The target is the transcriptional regulatory protein QseB from Pseudomonadota.

Target sequence: MRMLLIEDSDSLAQSIQVYFHNEGHPLDWVNSVEKARSSVSLESFDLLILDINLPGASGFQLLQSLRANGNRIPVLVLTARTEIDDRVSALDFGADDYLAKPFDFRELAARCRALYRRERGKASNDILCGNLVYDLATHSAKVNGRLLELRQRERQLLELFLKNLDRVLTKDDISNRLYDFNEAYTPNAIEQTLTRLRKQLANSSLIIKTIRGLGYLAHVDD

Starting binder sequence: SKEEKKKLAEKLDKIYAKLLEEAKEYQRKAFENKEDKEKYEKYYELYSEADQAAHKVFLIMLQV

The two are predicted to dock like this:
Amino acid sequence: MRMLLIEDSDSLAQSIQVYFHNEGHPLDWVNSVEKARSSVSLESFDLLILDINLPGASGFQLLQSLRANGNRIPVLVLTARTEIDDRVSALDFGADDYLAKPFDFRELAARCRALYRRERGKASNDILCGNLVYDLATHSAKVNGRLLELRQRERQLLELFLKNLDRVLTKDDISNRLYDFNEAYTPNAIEQTLTRLRKQLANSSLIIKTIRGLGYLAHVDD
Amino acid sequence: SKEEKKKLAEKLDKIYAKLLEEAKEYQRKAFENKEDKEKYEKYYELYSEADQAAHKVFLIMLQV
């Protein structure tokens, strides 16, 4: 589960980050709505934790903007306990859950896991693609029953294509899903990852085509 | 021992719960005094200190 935290309290944010890293979940942190908007892509995250009580630009405005643009990322809102209207407003603005400060970190984690499971419940089965089977629980792929030895980026790219069969994905679509904003990458890193992934898929029913001038398309070859 | 670590974790969890309740009480007092700048700032500082202490206790408990 890859997470983004928007929180202006350095102490709280660092403690949350330490906690989730110890639980094996990557968490990026920004201290303002403005920095969240300037990130590479919020669509590259599985879940957003948003403090609604940020100084400056309102967290509600960010949430409204996300939903108006069709972004359905699961959002957990952190609220001040003394602001009853903030809880109601968070749900009205499209938050998926809320949690009042101060909170128990175990409750924060349980709510994040529940939101993540709801989203994953829509794709709870293995992805079957001819002779390719992708296990969503273990993030592993088999071709003719043999496990593929995929690097992390190759696995992420494969999963992205399997979730978007017969759709053209641009390089920007791919980069926004594969890299966080602290990660350095070269302009041709996606092409290198694609070349390696295509070699691993050589005996599979899944074909990744280059669509010149647009991007890449994955389809199942019957 | 495994029993000694379990007893320590339970004590830390009780301290964590108490610190969270103190933070909630100070936050409530800050809200009740929001129009008195001196009292509001005092209670908000106490809330922040209790909350930060709770965070530290919880992270220690994870190491047990």

Nothing here is measured; every structure and every effect on binding is a prediction.

The first variant, Ala23→Gly + Lys24→Met in the binder's first helix, ranks far worse than the starting design. Both original residues rest against target loop residue Pro102, and the variant has no reliable placement. Methionine removes a positive charge near target Arg81, but any benefit may be outweighed by lost packing or by glycine loosening the helix.

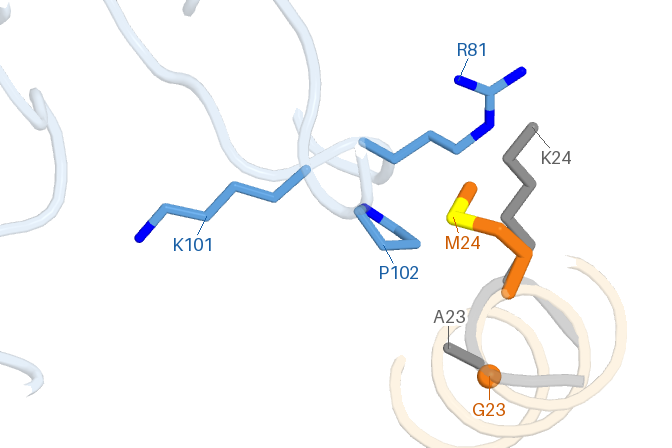
Ala23→Gly + Lys24→Met overlaid on the earlier pose near target Arg81, Lys101 and Pro102, with old side chains gray, new ones orange and target residues blue. Here and below, any dashes link polar atoms that lie close in one sampled model; some don't hold up in repeat predictions, and the text doesn't count them.

With Asp13→Glu + Phe58→Gly, the modelled interaction gets much weaker. Binder Asp13 originally forms a salt bridge with target Arg106, while Phe58 lies against target Tyr19, Phe105 and Arg106. No dependable complex emerges. Since glutamate keeps the charge, losing the aromatic ring seems the likelier cause.

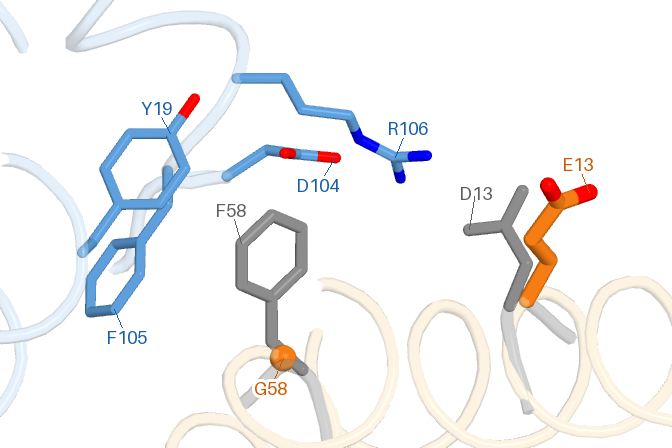
Asp13→Glu + Phe58→Gly on the earlier pose, beside target Tyr19, Phe105 and Arg106.

Leu20→Phe + Gln52→Phe ranks worse. Binder position 20 shifts from target Phe103 and Asp104 to Pro102 and Phe103, while position 52 stays against target Ser11. The Asp13 salt bridge disappears, and binder Tyr16 trades its packing on target Asp104 and its hydrogen bond to the Phe105 backbone for a hydrogen bond to Asp104. The added bulk may displace this polar network.

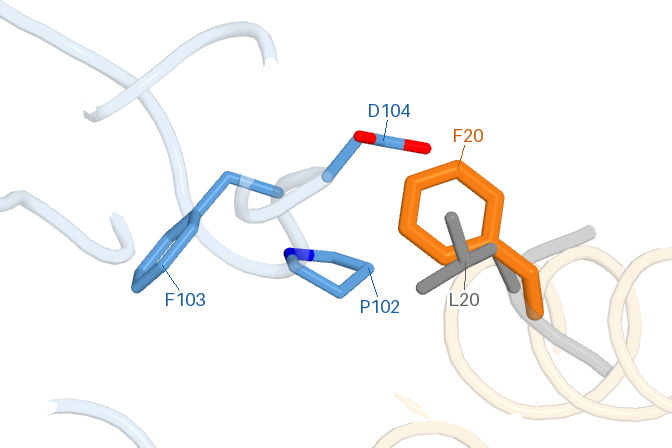
Leu20→Phe beside target Pro102, Phe103 and Asp104.

Tyr16→Asp + His55→Ser is far less likely to bind, by the model, which cannot place it with confidence. The substitutions remove the tyrosine that bonds to the target backbone and the histidine that covers target Leu12, Ser15 and Phe105. Aspartate is probably too short for that bond and may be repelled by target Asp104.

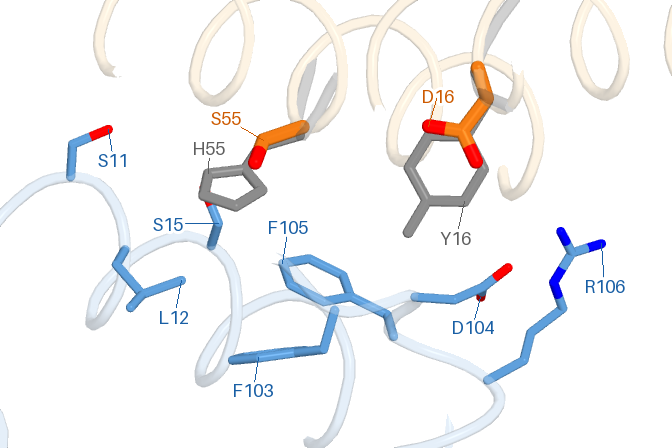
Tyr16→Asp + His55→Ser on the earlier pose, near target Leu12, Ser15, Asp104 and Phe105.

Asp13→Tyr + Tyr16→Gln ranks far worse, and its position on the target is uncertain. Tyrosine cannot replace the salt bridge to target Arg106, and glutamine lacks the ring that lay against target Asp104. Either loss could contribute.

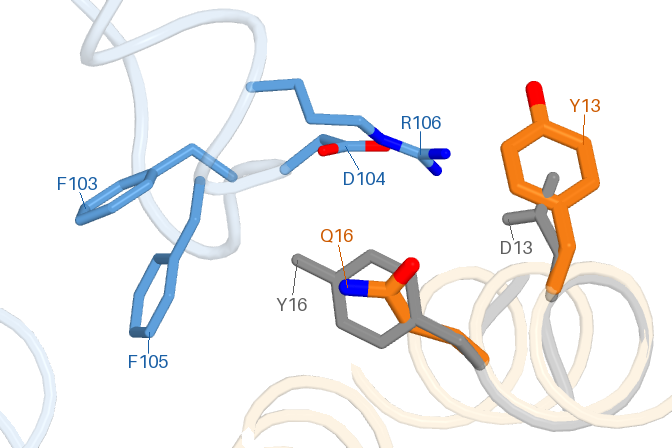
Asp13→Tyr + Tyr16→Gln superimposed on the earlier pose, near target Asp104, Phe105 and Arg106.

Phe58→Tyr + Leu59→Val greatly weakens the modelled interaction. Tyrosine keeps the same neighbours as phenylalanine, while valine retains target Ser15 and Val18 but no longer reaches Tyr19. These modest contact changes do not explain so large a drop, though burying the new hydroxyl could be costly.

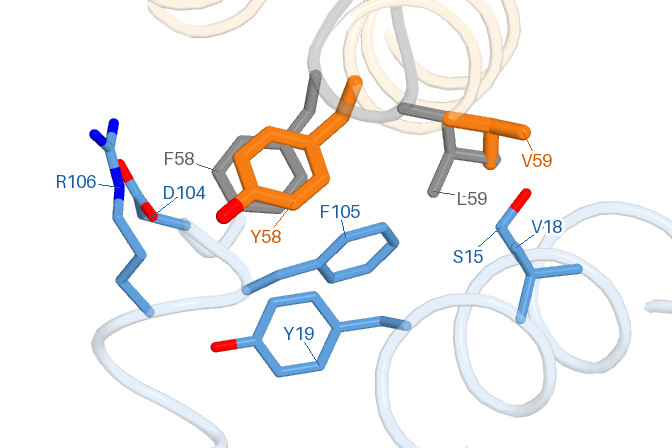
Phe58→Tyr + Leu59→Val with target Ser15, Val18, Tyr19 and Phe105.

For Ala23→Val + Leu59→Phe, the ranking is far worse, with no convincing bound arrangement. Both side chains grow where the originals already meet the target. Valine may crowd target Pro102, and phenylalanine may fit poorly against the target helix bearing Ser15, Val18 and Tyr19.

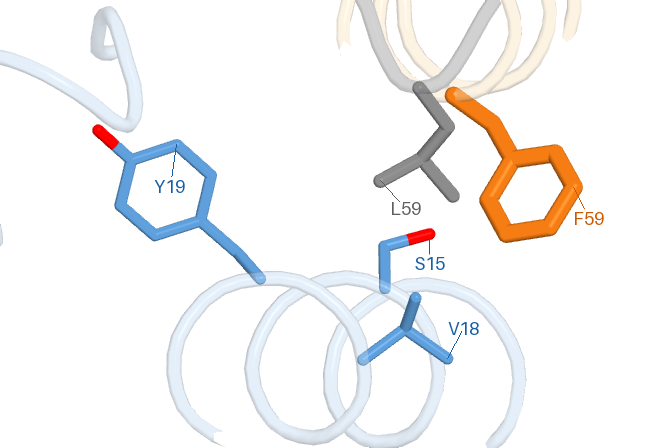
Leu59→Phe beside target Ser15, Val18 and Tyr19.

Tyr16→Lys + Ala23→Ile makes binding much less likely, by the model, and leaves no trustworthy contacts to inspect. Lysine could in principle pair with target Asp104, but it lacks tyrosine's flat packing surface. Isoleucine may also be too large for the space beside target Pro102.

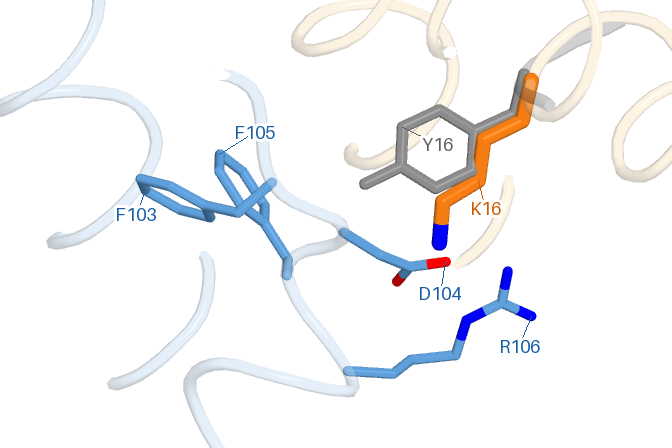
Tyr16→Lys on the earlier pose, near target Phe103, Asp104 and Phe105.

With Leu59→Ile + Leu62→Ile, the modelled interaction gets stronger. Binder position 59 keeps target Ser15 and Val18 but gives up Tyr19, while position 62 keeps target Tyr19 and adds Asn22. Moving the branch point without changing size may improve the fit against this target helix, though neither substitution is tested alone. Both carry forward into the best design so far.

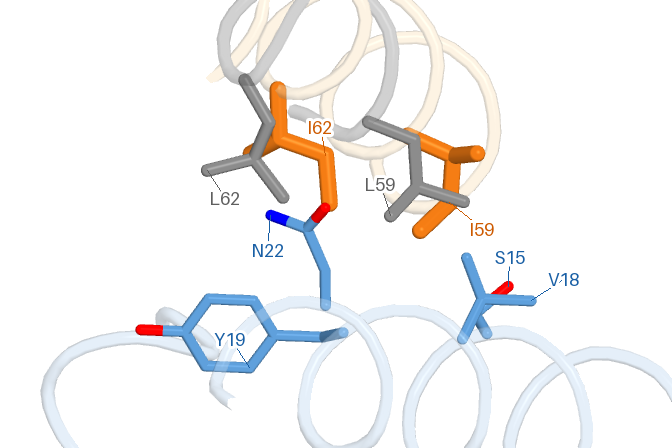
Leu59→Ile + Leu62→Ile with target Ser15, Val18, Tyr19 and Asn22.

Tyr47→Asp + Ile62→Gln ranks far worse than the best design so far and cannot be positioned reliably. Binder Tyr47 had leaned on target Pro102, and Ile62 on target Tyr19 and Asn22. The more polar replacements probably offer too little nonpolar surface to the proline and tyrosine rings.

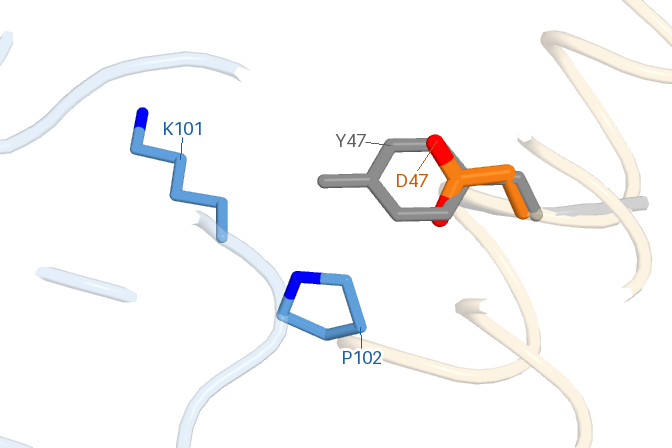
Tyr47→Asp overlaid on the earlier pose, beside target Lys101 and Pro102.

Tyr16→Arg + His55→Ser gives a much weaker modelled interaction, with no well-defined complex. Arginine may be unable to reproduce tyrosine's fit along target Asp104 and Phe105. Serine would also leave target Leu12 and Phe105 less covered, with nothing added to fill the gap.

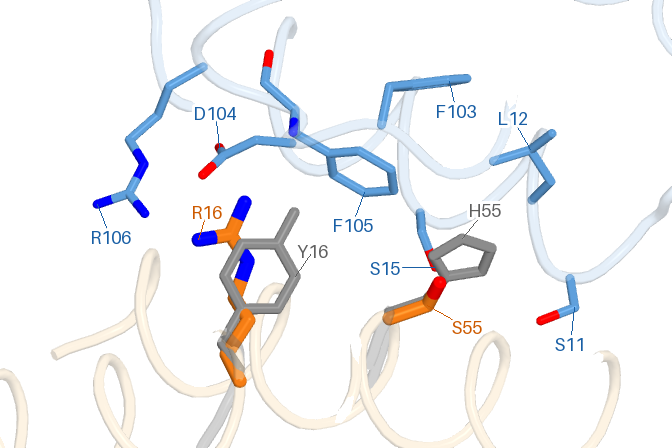
Tyr16→Arg + His55→Ser on the earlier pose, near target Leu12, Ser15, Asp104 and Phe105.

Asp51→Phe + His55→Gly ranks better. Binder Asp51 only grazed target Pro102, whereas Phe51 nestles among target Leu12, Lys101, Pro102, Phe103 and Phe105. Gly55 retains only faint contact with target Ser15 and Phe105. Elsewhere, binder Tyr16 and Gln52 gain hydrogen bonds to target Asp104 and Ser9, respectively, and Ile59 reaches target Tyr19. A ring plausibly suits this largely hydrophobic patch better than a carboxylate, and glycine may make room for it. Their contributions cannot be separated, and both join the best design so far.

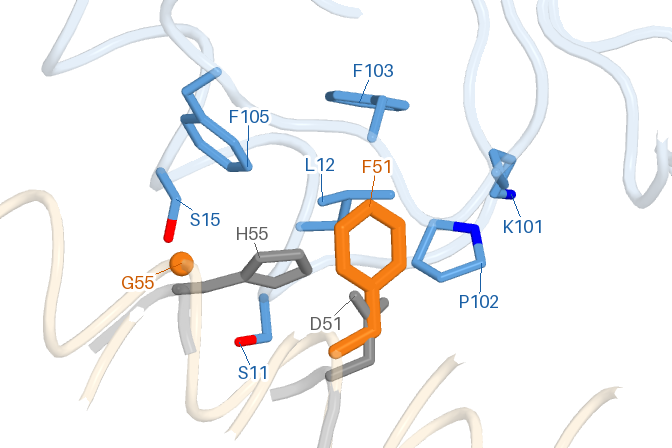
Asp51→Phe + His55→Gly with target Leu12, Pro102, Phe103 and Phe105.

Ile59→Lys + Gln63→Tyr is less likely to bind, by the model. Lysine keeps target Ser15 and Val18 but loses Tyr19. Binder position 63, which brushed target Val18 and Asn22, now brushes only Val18. A new hydrogen bond from the binder's Gly55 backbone to target Ser15 and a contact between Ile62 and target Val18 do not compensate, perhaps because a charge sits poorly on this mostly nonpolar surface.

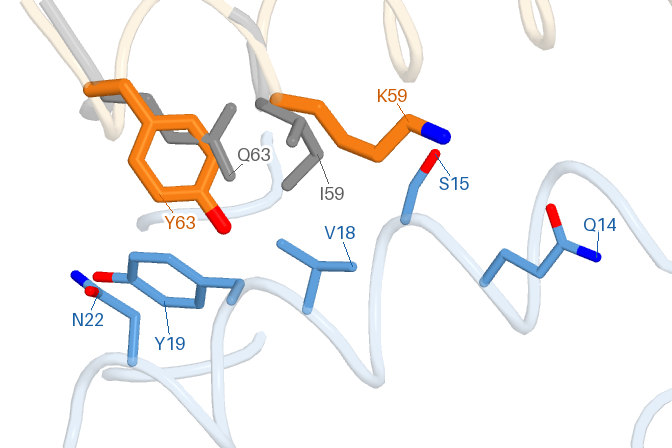
Ile59→Lys + Gln63→Tyr near target Ser15, Val18, Tyr19 and Asn22.

Phe31→Asp + Tyr47→Phe leaves the ranking about the same. Binder position 31 exchanges packing against target Glu83 for a hydrogen bond to Thr82. Phe47 keeps target Pro102 and adds Lys101, while binder Tyr44 picks up target Ala80. The changes may be individually minor or may offset each other, and neither is kept.

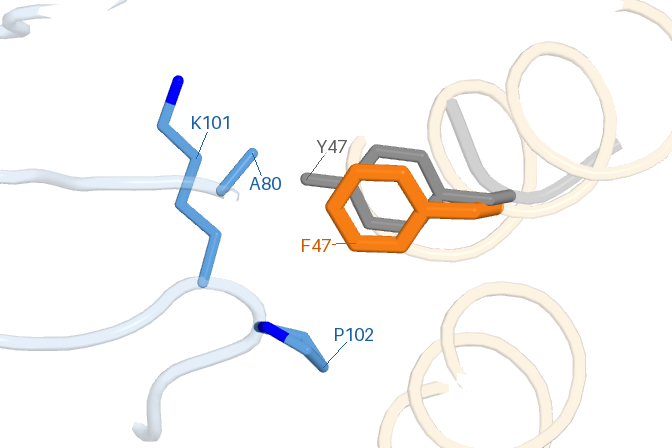
Tyr47→Phe with target Ala80, Lys101 and Pro102.

With Tyr47→Phe + Ile59→Val, the modelled interaction is essentially unchanged. Phe47 again meets target Lys101 and Pro102, valine loses target Tyr19, and binder Leu20 loses target Phe103. Tolerance of valine here casts suspicion on Phe58→Tyr in the earlier pairing, although the surrounding sequence differs. This pair is not carried forward.

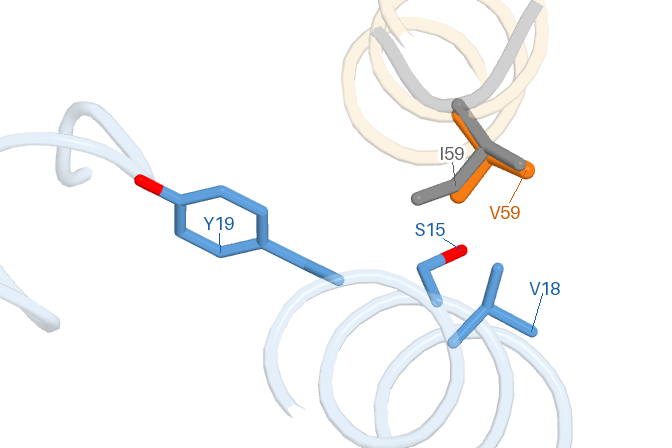
Ile59→Val beside target Ser15, Val18 and Tyr19.

The best design overall carries Asp51→Phe + His55→Gly + Leu59→Ile + Leu62→Ile. It ranks far better than the starting design, and its interface is predicted with confidence.

Final binder sequence: SKEEKKKLAEKLDKIYAKLLEEAKEYQRKAFENKEDKEKYEKYYELYSEAFQAAGKVFIIMIQV

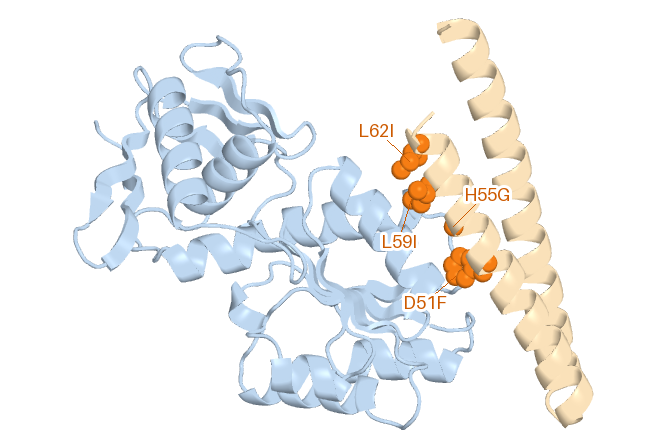
The final complex, with the target pale blue, the binder pale orange and side chains that differ from the start as orange spheres.

The predictions favor a binder that covers both the target's Lys101–Phe105 stretch and its Ser11–Asn22 helix. On the binder's second helix, this means Phe51 paired with Gly55, phenylalanine at 58, an aromatic ring at 47, and branched nonpolar side chains such as isoleucine at 59 and 62. On the first helix, the favored designs keep Asp13 for target Arg106, Tyr16 for target Asp104 and the Phe105 backbone, Leu20 along the loop, and a small Ala23 against target Pro102.

Because every variant changes two positions, the cautions are inferences. The predictions argue against replacing binder Tyr16, shrinking or enlarging Ala23, and removing or hydroxylating the Phe58 ring. They also disfavor phenylalanine at both 20 and 52, a charge or large ring at 59, and strongly polar side chains at 47 and 62.